# Side-chain substitutions in a minibinder for ribosomal protein uL18

The target is large ribosomal subunit protein uL18 from Lactobacillus delbrueckii subsp. bulgaricus.

Target sequence: MISKPDKNKLRLKRHRRVRGKISGTAERPRLSVFRSNTNIYAQLIDDVAGVTLASASTLDKSVSKDATKVEQAQAVGKAIAEAGKAKGITEVVFDRGGYIYHGRVKALADAARENGLEF

Starting binder sequence: GEEEKKEYEIIIKILAAIIFKLFNLIWRIRQLSDEDDEEAQRIIANLYRLIDINDSLIEEYQKKIEQ

In silico complex, binder last:
């Protein structure tokens, strides 16, 4: 049986290549974005210390389940920016996790920028 | 009631915390391995399966809160 190319394998290869140039620190954490089947998650990571400095997701009570997926991503972007600012974080390195910069990932990143994160 | 909803919210927070940790672990494994490392890729795939299980459990508990 001849199988088609595995889309998961190609996505993982793209993710690895982008990630190989990206690492966060306490002063300039990595803004990591990822999606599960039902939610979108963001964190600010100090990769040197191996700790998450802040996190936000569509599971937060401040994110309306009635909003569109794009609006939910915008709310998460705002939330992660506010959480970062509360800890004195303004500069970050964006890690889109191998996702194409479009849709929910773009919406989250744009909202994070609009709310004070620099990247 | 209200006590049950609070318990479900705590469980959801724990499940979400696990998801965040699993994604961090995947990133760490990729830092330590090459893309051709079949064992590392197999482990990463299993971690994604655990993330999917936790995501499904979160959805289940969210439905219980809404009942």
């Amino acid at each position: 049986m001849i199988s088609k190319p595995d889309k998961n394998k190609l996505r993982l290869k793209r993710h690895r290549r982008v990630r190989g140039k990206i690492s966060g620190t306490a002063e300039r954490p990595r803004l990591s974005v990822f999606r599960s089947n039902t939610n979108i998650y963001a964190q600010l990571i100090d990769d040197v210390a191996g700790v998450t400095l802040a996190s936000a997701s569509t599971l937060d009570k401040s994110v309306s389940k009635d909003a569109t997926k794009v609006e939910q991503a915008q709310a998460v972007g705002k939330a992660i920016a506010e959480a970062g600012k509360a800890k004195g974080i303004t500069e970050v390195v964006f890690d889109r996790g191998g996702y194409i910069y479009h849709g929910r990932v773009k919406a989250l990143a744009d909202a994070a920028r609009e709310n004070g994160l620099e990247f | 009631g209200e006590e049950e909803k609070k318990e479900y919210e705590i469980i959801i927070k724990i499940l979400a915390a696990i998801i965040f940790k699993l994604f961090n672990l995947i990133w760490r494994i990729r830092q330590l391995s090459d893309e051709d490392d079949e064992e590392a890729q197999r482990i990463i795939a299993n971690l994604y399966r655990l993330i999917d299980i936790n995501d499904s459990l979160i959805e289940e508990y969210q439905k219980k809160i809404e009942q």

Every structure and binding effect described here is computed rather than measured.

## Phe20 to Glu, Ser33 to Thr

What happens if the binder takes Phe20 to Glu and Ser33 to Thr? Predicted binding is about the same, so the starting design remains the baseline. Phe20, in helix 1, lies against the target's Phe34, Tyr41, Gln43 and Ser55; glutamate keeps only Tyr41 and Gln43. New contacts, including a hydrogen bond from binder Asp52 to target Asn37, may compensate. Loop position 33 makes no lasting contact.

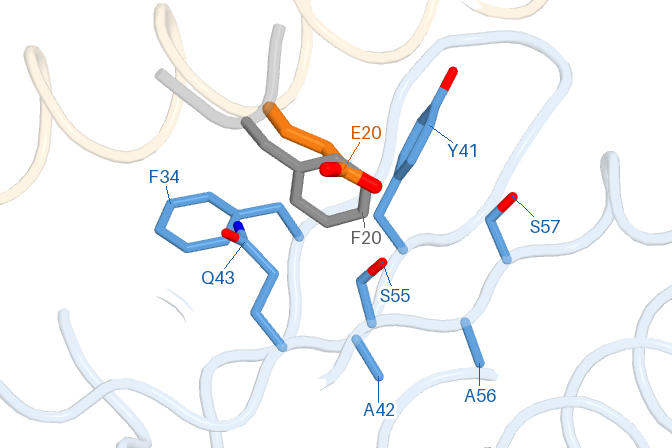
Phe20 to Glu, with the old side chain gray, the new one orange, and target residues including Phe34, Tyr41 and Gln43 blue. These views use one predicted model apiece and draw its polar contacts as dashes; some don't hold up in repeat predictions, and the text doesn't count them.

## Phe20 to Ala, Glu35 to Asn

What about Phe20 to Ala with Glu35 to Asn? This candidate is predicted to impair binding. Alanine only grazes the target's Phe34 and Gln43, while binder loop position 35 stays unengaged. The likely cost is packing that a methyl group is too short to supply.

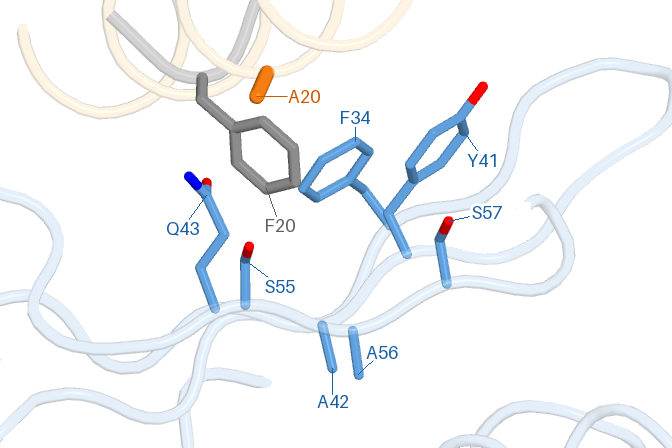
Phe20 to Ala beside target Phe34, Tyr41, Gln43 and Ser55.

## Ile29 to Val, Gln62 to Lys

How do Ile29 to Val and Gln62 to Lys fare? The calculation favors them, and both enter the baseline. Their own contacts explain little: position 29 has no stable partner, and Lys62 merely brushes target Leu59. The binder shifts, however. Its Phe20 backbone and Asn24 gain hydrogen bonds to target Gln43 and Arg30, respectively, and its Glu66 forms a salt bridge with target Lys65.

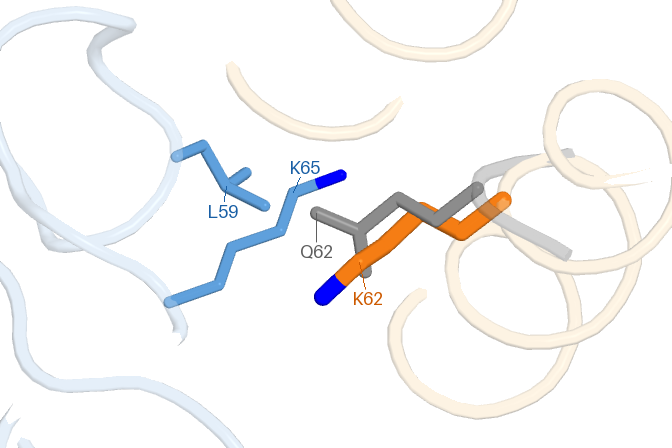
Gln62 to Lys near target Leu59 and Lys65.

## Ser33 to Leu, Asp52 to Leu

What follows from Ser33 to Leu and Asp52 to Leu? The pair is predicted to impair binding severely. Neither leucine holds onto the target. Despite some gains elsewhere, binder Asp55 loses its hydrogen bonds to the backbone of target Asn37 and Thr38, which may contribute to the decline.

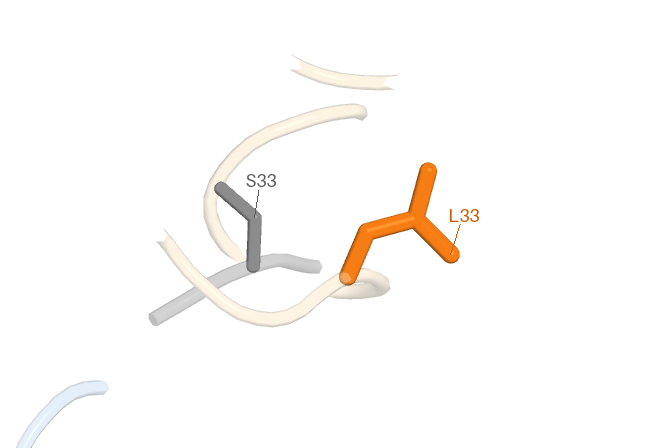
Ser33 to Leu, with no target residue close enough to draw.

## Ala16 to Phe

Does Ala16 to Phe help or hurt? It is strongly disfavored by the calculation. Alanine in helix 1 just reaches target Leu59, whereas the ring presses against target Tyr41, Ser57 and Leu59. The binder moves, losing backbone-mediated hydrogen bonds from its Phe20 and Asp55. The added bulk appears to buy local packing at the expense of the wider fit.

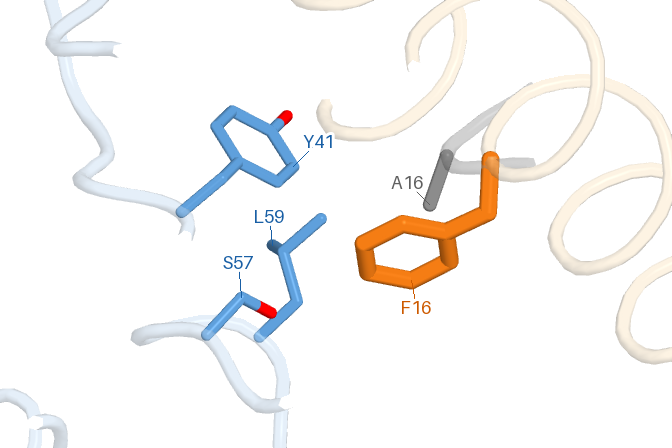
Ala16 to Phe beside target Tyr41, Ser57 and Leu59.

## Lys13 to Gln, Phe20 to Met

Where do Lys13 to Gln and Phe20 to Met lead? They are predicted to improve binding and are carried forward. Methionine preserves the packing against target Tyr41, Gln43 and Ser55, and binder position 13 has no persistent partner. A flexible hydrophobic chain may fit better than a ring, but the contacts reveal no clear gain, and neither substitution can be credited alone.

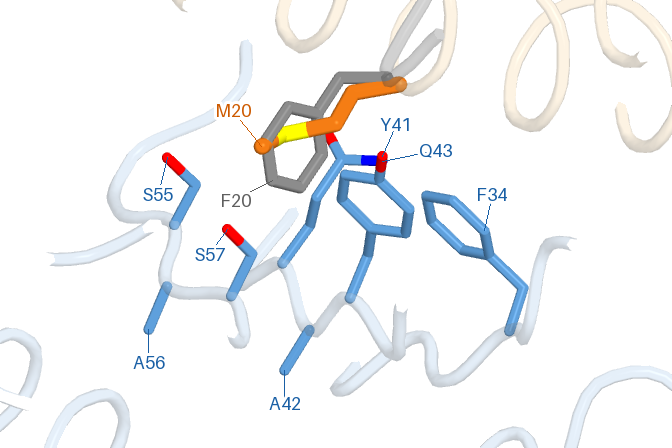
Phe20 to Met among target Phe34, Tyr41, Gln43 and Ser55.

## Phe23 to Tyr

What does one hydroxyl do in Phe23 to Tyr? This candidate is favored by the calculation and becomes the baseline. Either ring rests on target Phe34, but now the binder's Ile19 and Ile51 pack there too, and its Asn24 gains a hydrogen bond to target Thr52. The benefit belongs to this substitution, perhaps through better seating of both helices.

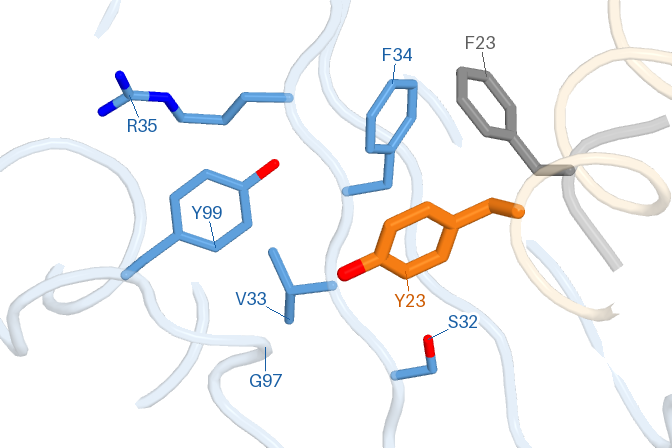
Phe23 to Tyr near target Ser32, Phe34 and Tyr99.

## Glu9 to Ala

Does removing a charge with Glu9 to Ala matter? Predicted binding hardly changes, and the baseline stands. This helix 1 glutamate only skims target Lys61, so alanine seems to give up little.

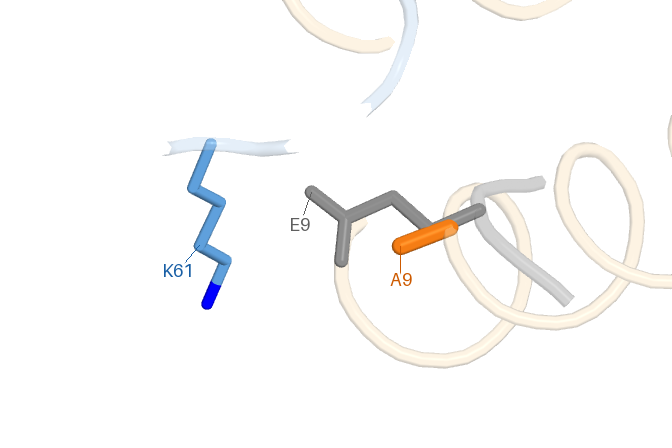
Glu9 to Ala near target Lys61.

## Asp34 to Phe, Tyr48 to Phe

What should we expect from Asp34 to Phe and Tyr48 to Phe? The calculation shows no real preference, so neither is kept. The binder's loop exchanges a faint contact with target Lys13 for packing on target His15. Its position 48 grazes target Phe34 with or without the hydroxyl. An added contact need not make a better design.

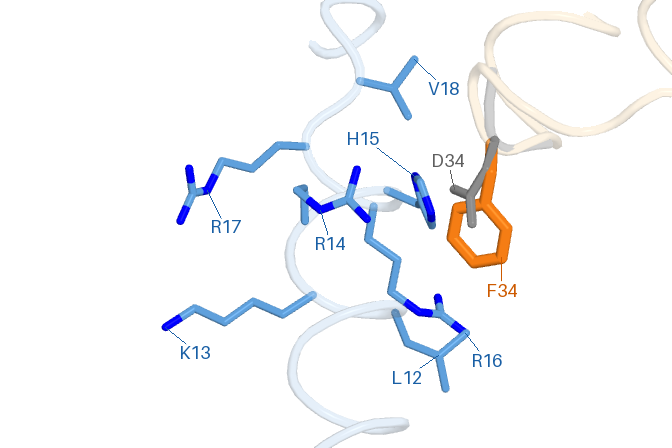
Asp34 to Phe alongside target Lys13 and His15.

## Met20 to Glu, Glu59 to Ser

How does Met20 to Glu play out with Glu59 to Ser? The candidate is predicted to impair binding greatly. Glu20 retains target Gln43 but loses Tyr41 and Ser55. In helix 2, serine gives up Glu59's hydrogen bond and packing with target Thr38. Since glutamate at position 20 is tolerated in the starting design, the penalty may reflect the different baseline or the weakening of both helices' contacts at once.

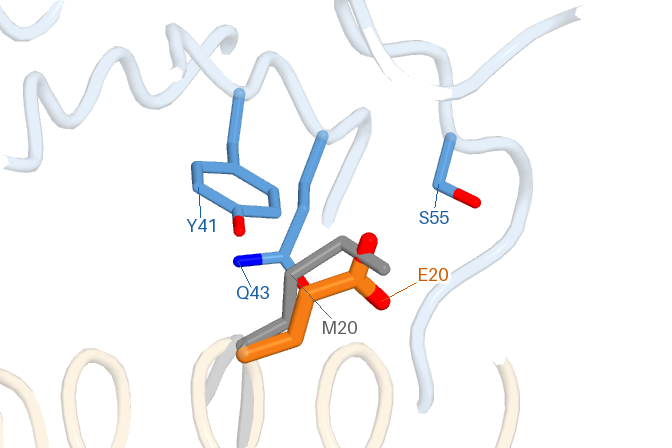
Met20 to Glu beside target Tyr41, Gln43 and Ser55.

## Glu9 to Leu, Ile58 to Leu

And Glu9 to Leu with Ile58 to Leu? The calculation disfavors them. Position 9 loses its slight contact with target Lys61, while position 58, in helix 2, still leans on target Leu59. These contacts do not explain the result.

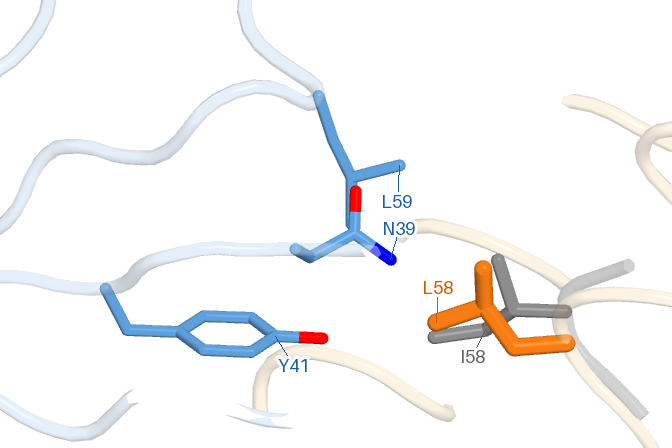
Ile58 to Leu near target Asn39, Tyr41 and Leu59.

## Tyr23 to Phe, Asp55 to Met

What comes of Tyr23 to Phe and Asp55 to Met? They are predicted to impair binding. Asp55 in helix 2 hydrogen-bonds to the target's Ser36, Thr38 and Asn37 backbone; methionine instead packs against target Phe34 and Ser36. Nonpolar packing is probably a poor replacement at this polar loop. Yet Phe23, though still on target Phe34, undoes an earlier gain and may share the blame.

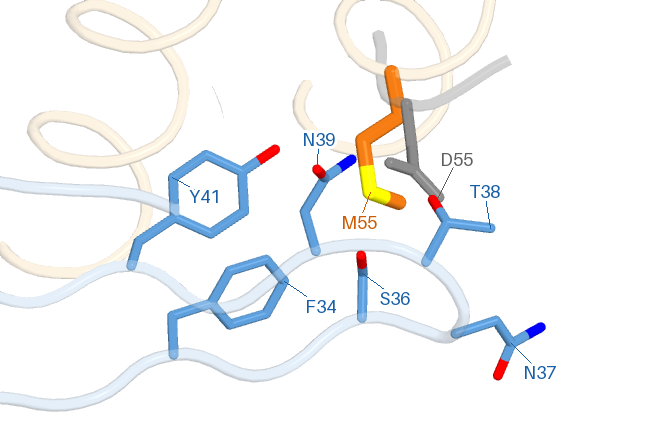
Asp55 to Met beside target Phe34, Ser36, Asn37 and Thr38.

## Asp34 to Pro, Glu66 to Ala

What is the effect of Asp34 to Pro and Glu66 to Ala? Computed binding stays level, and neither is adopted. In this baseline the two acids make only glancing contact with target Lys13 and Lys65, respectively, which may be why they are dispensable.

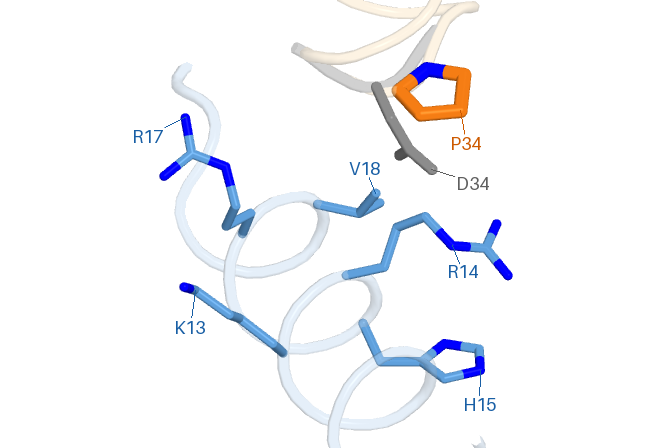
Asp34 to Pro near target Lys13, Arg14 and His15.

## Asn24 to Trp, Arg28 to Lys

How does the design respond to Asn24 to Trp and Arg28 to Lys? Predicted binding is much the same, and the baseline stays. Position 24 trades hydrogen bonds with target Gln43 and Thr52 for one with target Asp47, plus packing on nearby Ile45 and Gly50. Position 28 loses only marginal contacts. The gains and losses appear to balance.

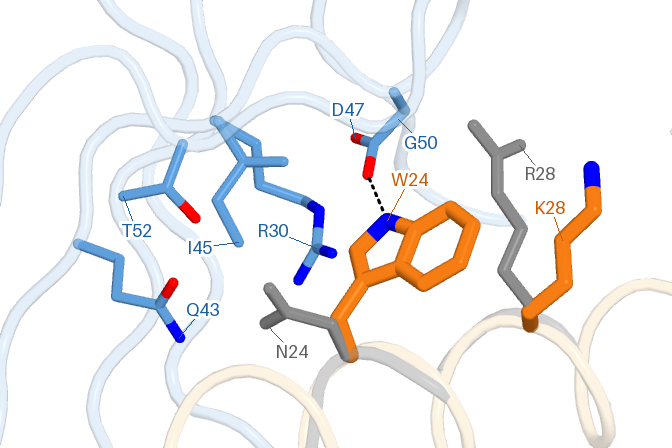
Asn24 to Trp and Arg28 to Lys among target Gln43, Ile45, Asp47, Gly50 and Thr52.

## Ala16 to Tyr, Met20 to Arg

What if Ala16 to Tyr accompanies Met20 to Arg? The calculation heavily disfavors this candidate. It cannot be placed reliably on the target, so its contacts are unknown. Tyrosine may crowd target Tyr41 and Leu59, while arginine brings a charge to the patch that methionine covers.

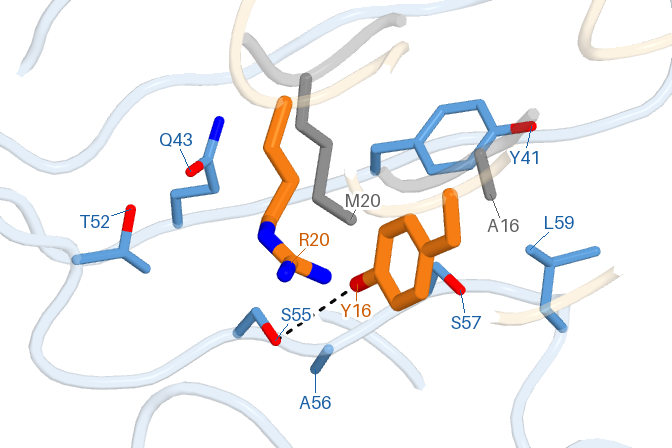
Ala16 to Tyr and Met20 to Arg with target Tyr41, Gln43, Ser55 and Leu59.

## Gln31 to Asp, Asp55 to Thr

Which way do Gln31 to Asp and Asp55 to Thr take the design? They are predicted to impair binding sharply, and no trustworthy bound arrangement emerges. In the baseline, Gln31 rests against target Lys21 and Asp55 holds the target's polar loop. Threonine may fail to replace the carboxylate's hydrogen bonds, but either substitution could be responsible.

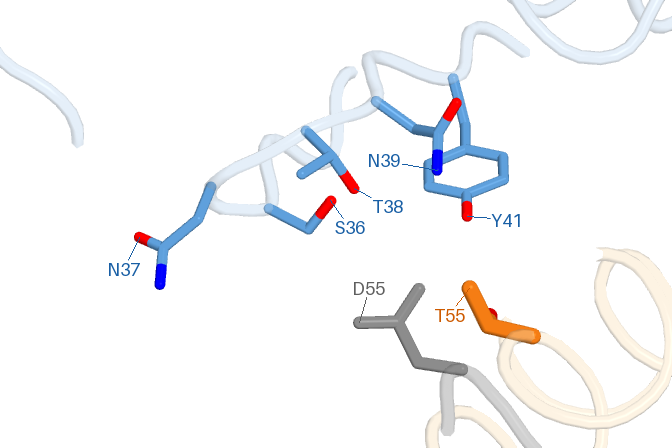
Asp55 to Thr with target Ser36, Asn37 and Thr38.

## Trp27 to Phe, Asp36 to Glu

Do Trp27 to Phe and Asp36 to Glu make a difference? The calculation rates them about even with the baseline, which is retained. The smaller ring in helix 1 keeps target Arg30 but loses target Asp47, suggesting that it supplies enough packing. Binder loop position 36 remains without a regular partner.

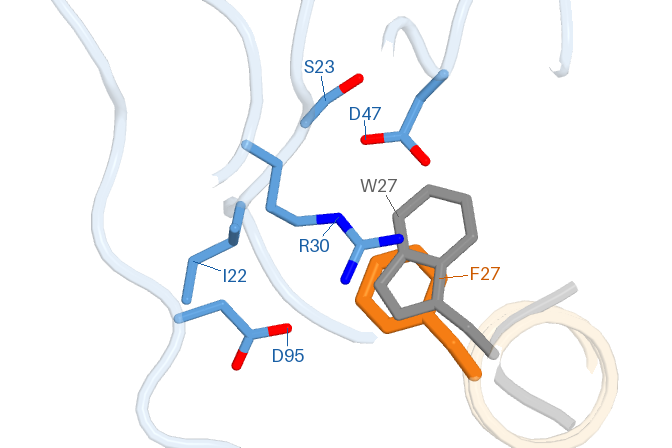
Trp27 to Phe near target Arg30, Asp47 and Asp95.

## The resulting design and the target's preferences

The best design carries Lys13 to Gln, Phe20 to Met, Phe23 to Tyr, Ile29 to Val and Gln62 to Lys. It is predicted to bind far better than the start, and its interface is modelled with confidence.

Final binder sequence: GEEEKKEYEIIIQILAAIIMKLYNLIWRVRQLSDEDDEEAQRIIANLYRLIDINDSLIEEYKKKIEQ

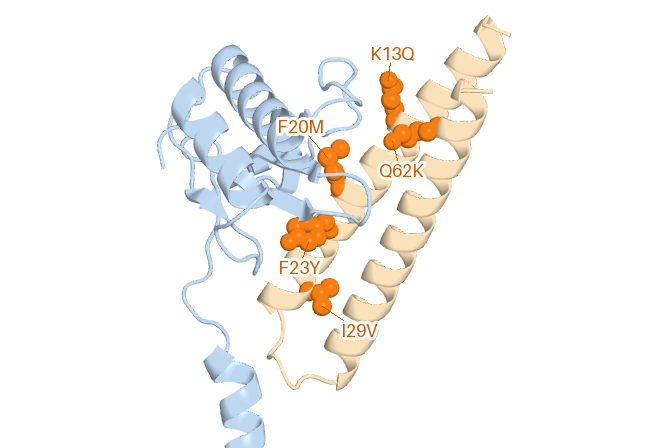
The final complex, with the target pale blue, the binder pale orange and side chains that differ from the start as orange spheres.

So what does uL18 want? The predictions favor hydrophobic packing around its Phe34 and Tyr41, supplied by the binder's Ile19, Met20, Tyr23 and Ile51, with binder Ile12 and Ile58 covering target Leu59. Tyrosine at binder position 23 is the one individually supported gain, and position 20 does best in designs carrying methionine. Binder position 24 accepts asparagine or tryptophan, and position 27 either aromatic ring tried.

At the target's Ser36 to Thr38 loop, the predictions favor keeping the hydrogen-bonding carboxylates of binder Asp55 and Glu59, although that evidence comes from paired substitutions. They argue against a bulky ring at binder position 16 and, less directly, against alanine or arginine at 20 and paired leucines at 33 and 52 or at 9 and 58.